# Tuning a nanobody against filamentous hemagglutinin

The target was filamentous hemagglutinin from Pseudomonadaceae.

Target sequence, possibly a single domain: MSAIQAQALVTGNQKMTDAQWKKEATRLKGAITRAKSRVSTLVTLAEKIEARAAQKAAEEALREHKLNYHELVAG

Starting nanobody, numbered sequentially along the chain: QWQLVESGGGLVQAGGSLRLSCTASGFTSRPYAMGWYRQTAGNEREWVAFISYEGDTNYADSVKGRFTISRDNAKNTVYLQMNSLKPEDTAVYYCAAGIASYNIYSWGQGTPVTVSS

The predicted pose of the binder on its target:
Amino acid sequence: MSAIQAQALVTGNQKMTDAQWKKEATRLKGAITRAKSRVSTLVTLAEKIEARAAQKAAEEALREHKLNYHELVAG
Amino acid sequence: QWQLVESGGGLVQAGGSLRLSCTASGFTSRPYAMGWYRQTAGNEREWVAFISYEGDTNYADSVKGRFTISRDNAKNTVYLQMNSLKPEDTAVYYCAAGIASYNIYSWGQGTPVTVSS
Repeated sequence: MSAIQAQALVTGNQKMTDAQWKKEATRLKGAITRAKSRVSTLVTLAEKIEARAAQKAAEEALREHKLNYHELVAG
Repeated sequence: QWQLVESGGGLVQAGGSLRLSCTASGFTSRPYAMGWYRQTAGNEREWVAFISYEGDTNYADSVKGRFTISRDNAKNTVYLQMNSLKPEDTAVYYCAAGIASYNIYSWGQGTPVTVSS
């Protein structure tokens, strides 16, 4: 994540391009896929709980990213 | 909303080190984004550092190379290791947590840090 994206996190006023938004959306979708894969390859209950928590966190982040398109993207 | 509890602030001499901690509780989902801000009297809060759930980090230019952010996702805890402290680092440090990388949903009460010369 670039310094510009980190600043946008902080202030909520920083804008990104449509391309940057799409790149972040793709990254979040990847995080979800990785978490789901870890759940299905489980060894322990503790590891499964952590993988599902990671999945839930990434899913909520993607949902917020989509909902805030107009606040995030210059236009 | 997460309830955030900070600790680790205090008085330290220039060149010294402190480690701040912040634990999030109160929800079943864990915050995707955690970070640290600081504020001096009469000024707006200044962003210091950010960490994502997957460990991606970023820092304000003024602290790069001196401060390190880390997190323990199982404990919902974020840490800020502050080395080579300067008087200019004197501030109240606030923990922040959010669901998305750009939305802050929760703030801590702040932990004061004073760096004396």

Every structure and binding effect described here was computed rather than measured.

## 1. Y32I

The nanobody's CDR1 residue Y32 became isoleucine. Its original contacts were unknown, because the starting design could not be placed reliably on the target. The mutation was predicted to make binding worse. The variant's placement was also uncertain, leaving no structural explanation, and the starting design remained the parent sequence.

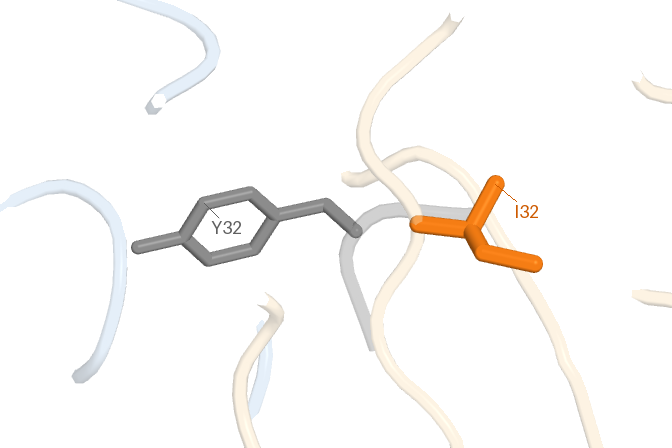
Y32I, with the old binder laid onto the new pose, the old side chain gray and the new one orange; target residues, otherwise blue, are too distant to appear. Throughout, dashed lines are the polar contacts of just the one model drawn; the discussion ignores those that don't recur across predictions.

## 2. Y32R

The same tyrosine, with no known partners, became a positively charged arginine. With Y32R introduced, predicted affinity fell. No dependable binding arrangement emerged to show why, and Y32 stayed.

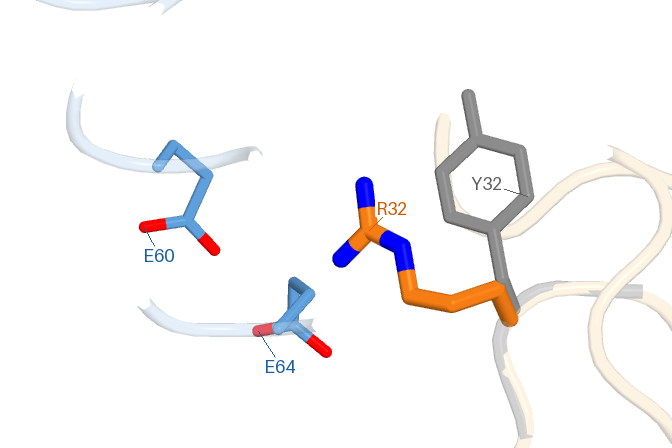
Y32R, with the old binder laid onto the new pose, beside target E60 and E64.

## 3. R30Y

Nearby in CDR1, R30, whose contacts were equally uncertain, traded its charge for a tyrosine ring. Engagement with the target was expected to fade. This variant also lacked a trustworthy placement, so it was dropped with the cause unexplained.

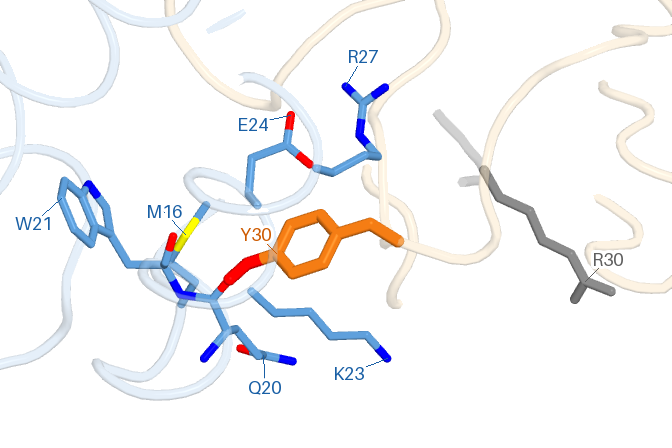
R30Y, with the old binder laid onto the new pose, among target residues including W21, E24 and R27.

## 4. A33Y

Small A33 in CDR1, which had no assignable contacts, grew into a tyrosine. The mutation was predicted to make the nanobody bind better. The complex now had a defined arrangement, with Y33 hydrogen bonding to target E24 and R27. Tyrosine's hydroxyl can both donate and accept hydrogen bonds, so it probably supplied an anchor that alanine could not. This variant became the parent sequence.

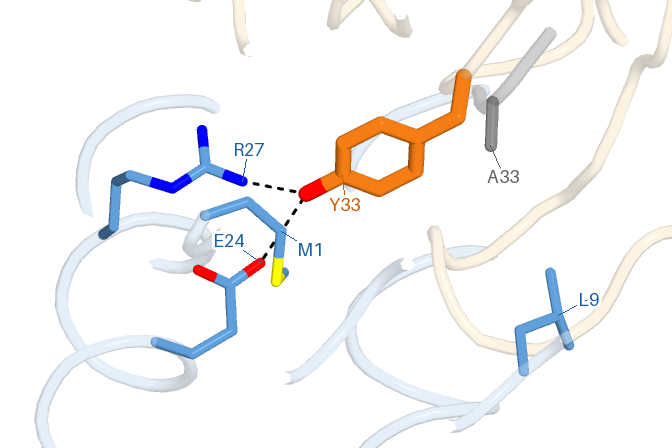
A33Y with target M1, L9, E24 and R27.

## 5. R30G

In the new parent sequence, R30 formed a salt bridge with target E50 and rested against A53. With glycine in its place, computed affinity fell, and the nanobody's position became uncertain again. Losing the charge pair was a plausible cause, perhaps compounded by glycine loosening the loop. R30 was retained.

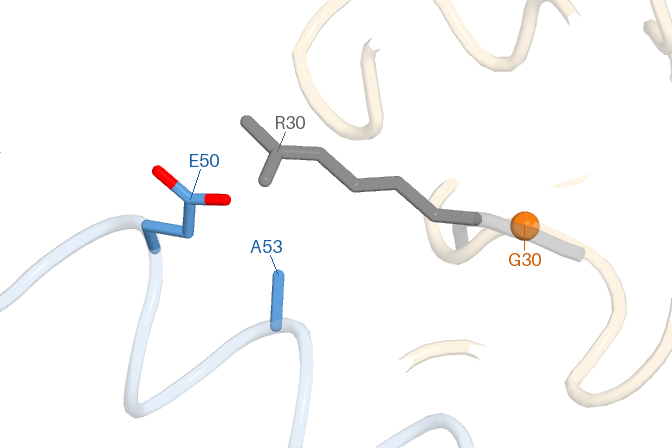
R30G with target E50 and A53.

## 6. Y33D and Y53R

Two tyrosines changed together. Y33, hydrogen bonded to target E24 and R27, became aspartate, while Y53 in CDR2, lying against target A54 and A57, became arginine. Predicted engagement dropped sharply, and no reliable arrangement remained. Aspartate may have been too short or repelled by E24, and arginine may have suited the nonpolar alanine patch poorly. Their effects could not be separated, and neither was kept.

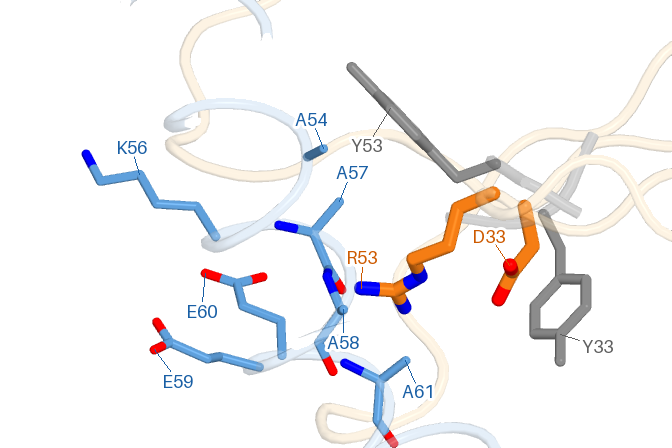
Y33D and Y53R, laid onto the earlier design's pose, with target residues including A54, K56, A57 and E60.

## 7. F50Y

F50 in CDR2, which touched target M1, gained a hydroxyl by becoming tyrosine. The nanobody was predicted to bind about as well as before. Y50 made no consistent target contact, suggesting that the contact with M1 contributed little at this stage. The parent sequence kept F50.

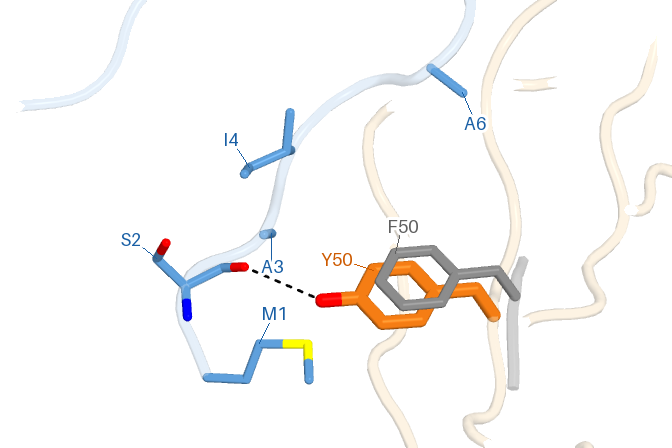
F50Y with target M1, S2, A3, I4 and A6.

## 8. F50E

The same ring beside target M1 was replaced by glutamate. With F50E introduced, modelled affinity fell. E50 found no lasting partner, and the nanobody shifted, bringing its I104 against target Q7. Tyrosine had lost the M1 contact without a penalty, so the likelier problem was adding a charge or removing an aromatic ring that supported the binding surface. F50 stayed.

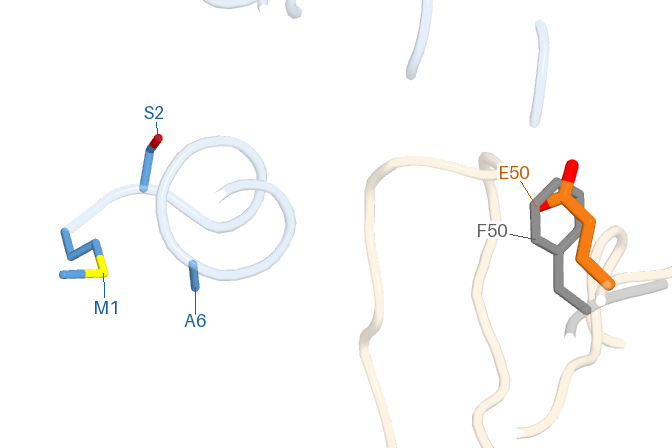
F50E with target M1, S2 and A6.

## 9. R30L

Leucine replaced R30, the partner of target E50 and A53. Engagement was predicted to weaken greatly, and the variant had no well-defined position on the target. Leucine offers nonpolar bulk but, like glycine, cannot pair with E50, which again suggested that the charge mattered. The contacts did not explain why the penalty was larger than for glycine. The mutation was discarded.

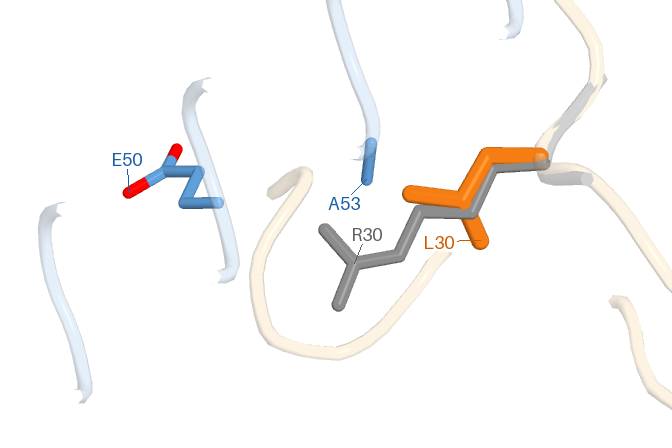
R30L with target E50 and A53.

## 10. I99V

In CDR3, I99 sat against target E60, A61 and E64. Shortening it to valine made little difference to predicted binding. V99 still met A61 and E64 but no longer reached E60, so that extra reach was apparently dispensable. The parent sequence kept I99.

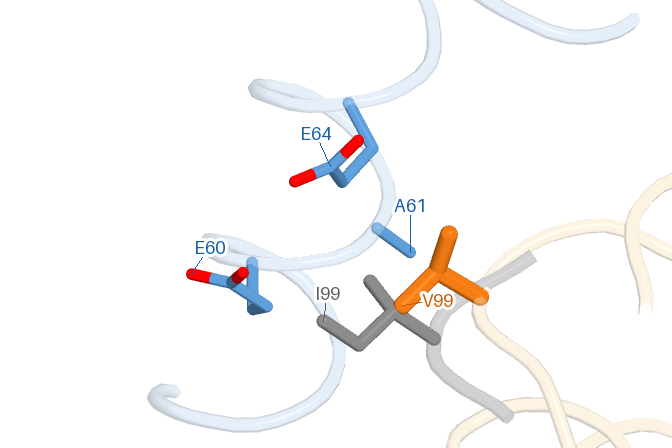
I99V with target E60, A61 and E64.

## 11. E54W

E54 in CDR2 touched target A31 and formed a salt bridge with R34. With tryptophan introduced there, computed affinity fell, and the complex lost its clear arrangement. The bulky neutral ring could not replace the charge pair and may also have fitted poorly against the helix. E54 was retained.

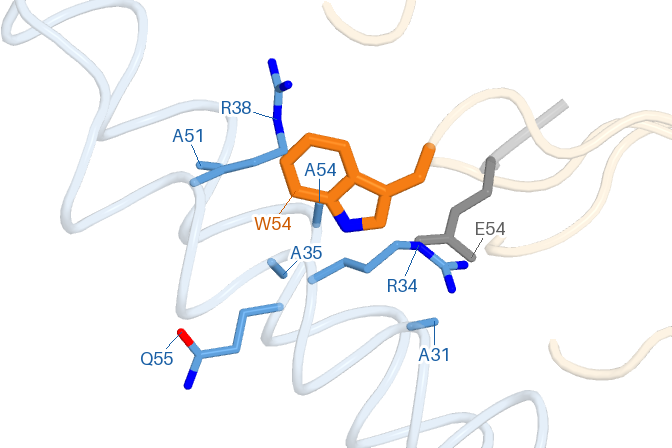
E54W with target residues including A31, R34, A35 and R38.

## 12. S52D

S52 in CDR2, which only grazed target R27, became aspartate. Engagement was expected to strengthen. D52 formed a salt bridge with R27, and the nanobody's Y102 gained hydrogen bonds to the backbone of target E64 and H65. Turning a marginal contact into a pairing of opposite charges was the likely benefit. This variant became the parent sequence, carrying A33Y and S52D.

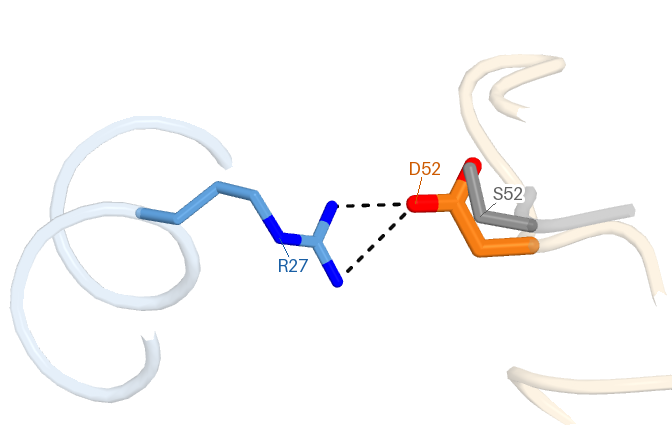
S52D with target R27.

## 13. R30G

Glycine was tried at position 30 in the updated parent sequence, where arginine still contacted target E50 and A53. The mutation was predicted to make binding worse. This time the nanobody kept a defined position, with G30 just brushing target A57 and its Y53 picking up target A53. However, the E50 salt bridge and Y102's hydrogen bonds to the target backbone were gone. D52 apparently did not make R30 expendable, and the arginine stayed.

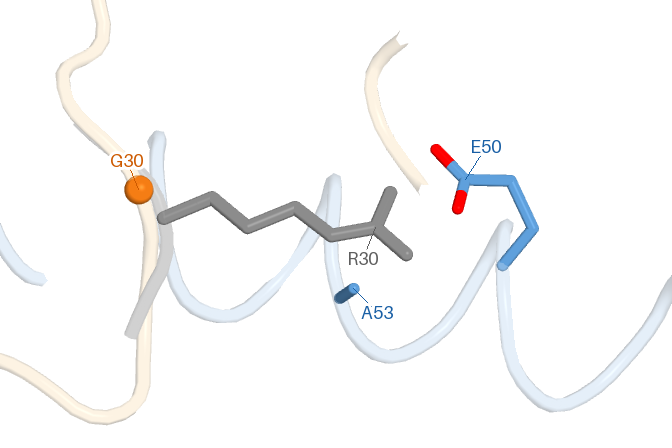
R30G with target E50 and A53.

## 14. Y33R

Y33, still hydrogen bonded to target E24 and R27, became arginine. With Y33R introduced, predicted affinity fell. R33 placed its positive charge close to target R27, and that repulsion probably outweighed any attraction to E24. The parent sequence kept the neutral tyrosine.

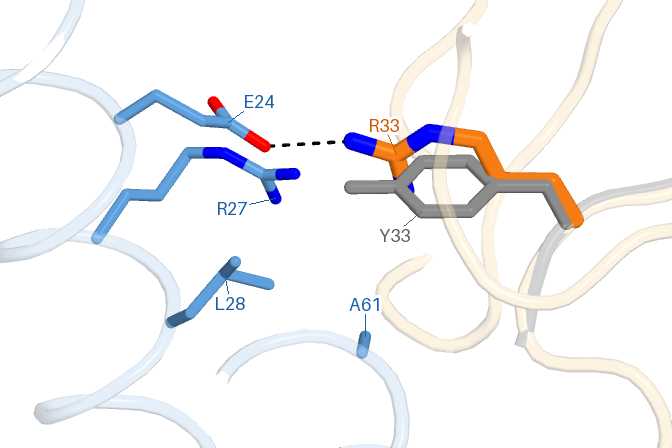
Y33R with target E24, R27, L28 and A61.

## 15. S29R and I104L

S29 in CDR1, which touched target K56, became arginine, while I104 in CDR3, which touched target V10, became leucine. Engagement was predicted to intensify. R29 lay along target E60 and formed salt bridges with E60 and E64, while L104 settled against E64. The nanobody lost Y33's hydrogen bond to R27 and Y102's bonds to the target backbone.

The new charge pairs may have outweighed those losses, but neither mutation was tested alone, so neither could take the credit. Both entered the parent sequence.

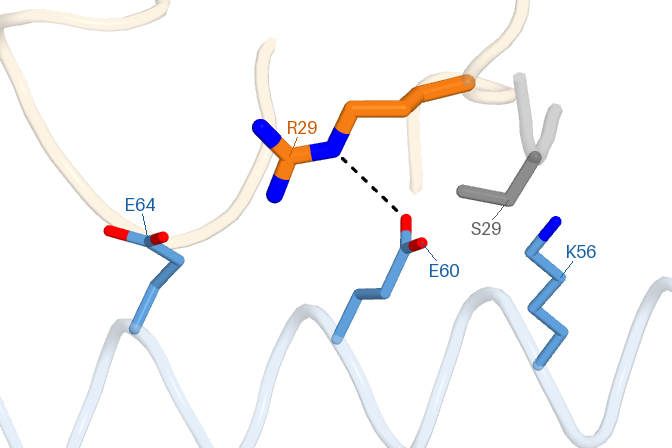
S29R with target K56, E60 and E64.

## 16. A100S

A100 in CDR3, resting against target E64, became serine. Predicted binding was essentially unchanged. S100 kept the E64 contact, and the neighbouring S101 now touched target M1. Either small side chain seemed acceptable here, and the parent sequence kept A100.

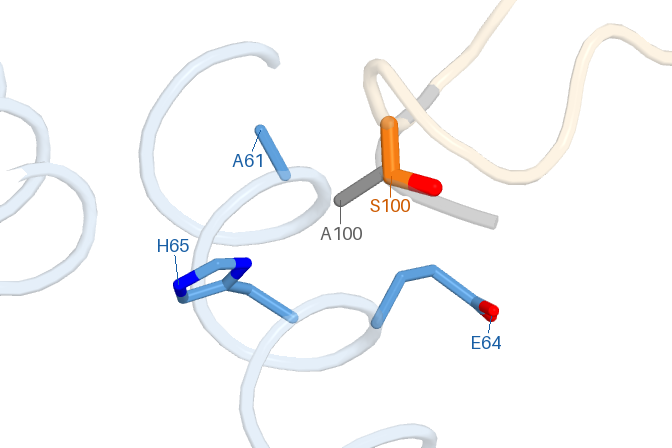
A100S with target A61, E64 and H65.

## What this target wants from a binder

The best design combined S29R, A33Y, S52D and I104L. It was predicted to bind far better than the starting nanobody, although confidence in its interface was only moderate.

Final sequence: QWQLVESGGGLVQAGGSLRLSCTASGFTRRPYYMGWYRQTAGNEREWVAFIDYEGDTNYADSVKGRFTISRDNAKNTVYLQMNSLKPEDTAVYYCAAGIASYNLYSWGQGTPVTVSS

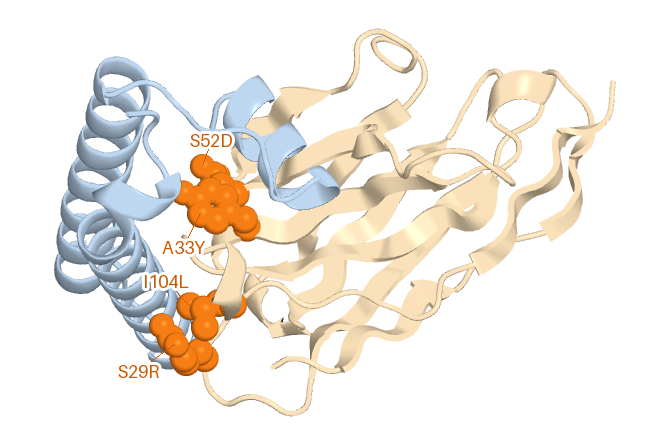
The final complex, with the target pale blue, the nanobody pale orange and side chains that differ from the start shown as orange spheres.

The predictions favored matching the charges on the target's helices. In CDR1, that meant arginines facing acidic residues: R30 with target E50, and R29 with E60 and E64, though R29 was only tested alongside L104. In CDR2, it meant acids facing arginines: D52 and D56 with target R27, and E54 with R34. Position 33, near the oppositely charged E24 and R27, did best with a neutral, hydrogen-bonding tyrosine.

Aromatic and nonpolar side chains filled out the modelled interface. The nanobody's Y32 and Y53 covered an alanine-rich surface around target A57, while I99, A100 and L104 gathered around target E64. F50, Y105 and the framework residues Y37, W47 and W107 met the target's N-terminal segment, though of these only F50 was varied.

The predictions tolerated conservative changes at positions 50, 99 and 100. They argued against removing the charge at 30 or 54, placing a positive charge at 33 or an acid at 50, and swapping Y32 for isoleucine or arginine. Overall, they favored keeping the aromatic surface intact and adding charge where an opposite charge on the target lay within reach.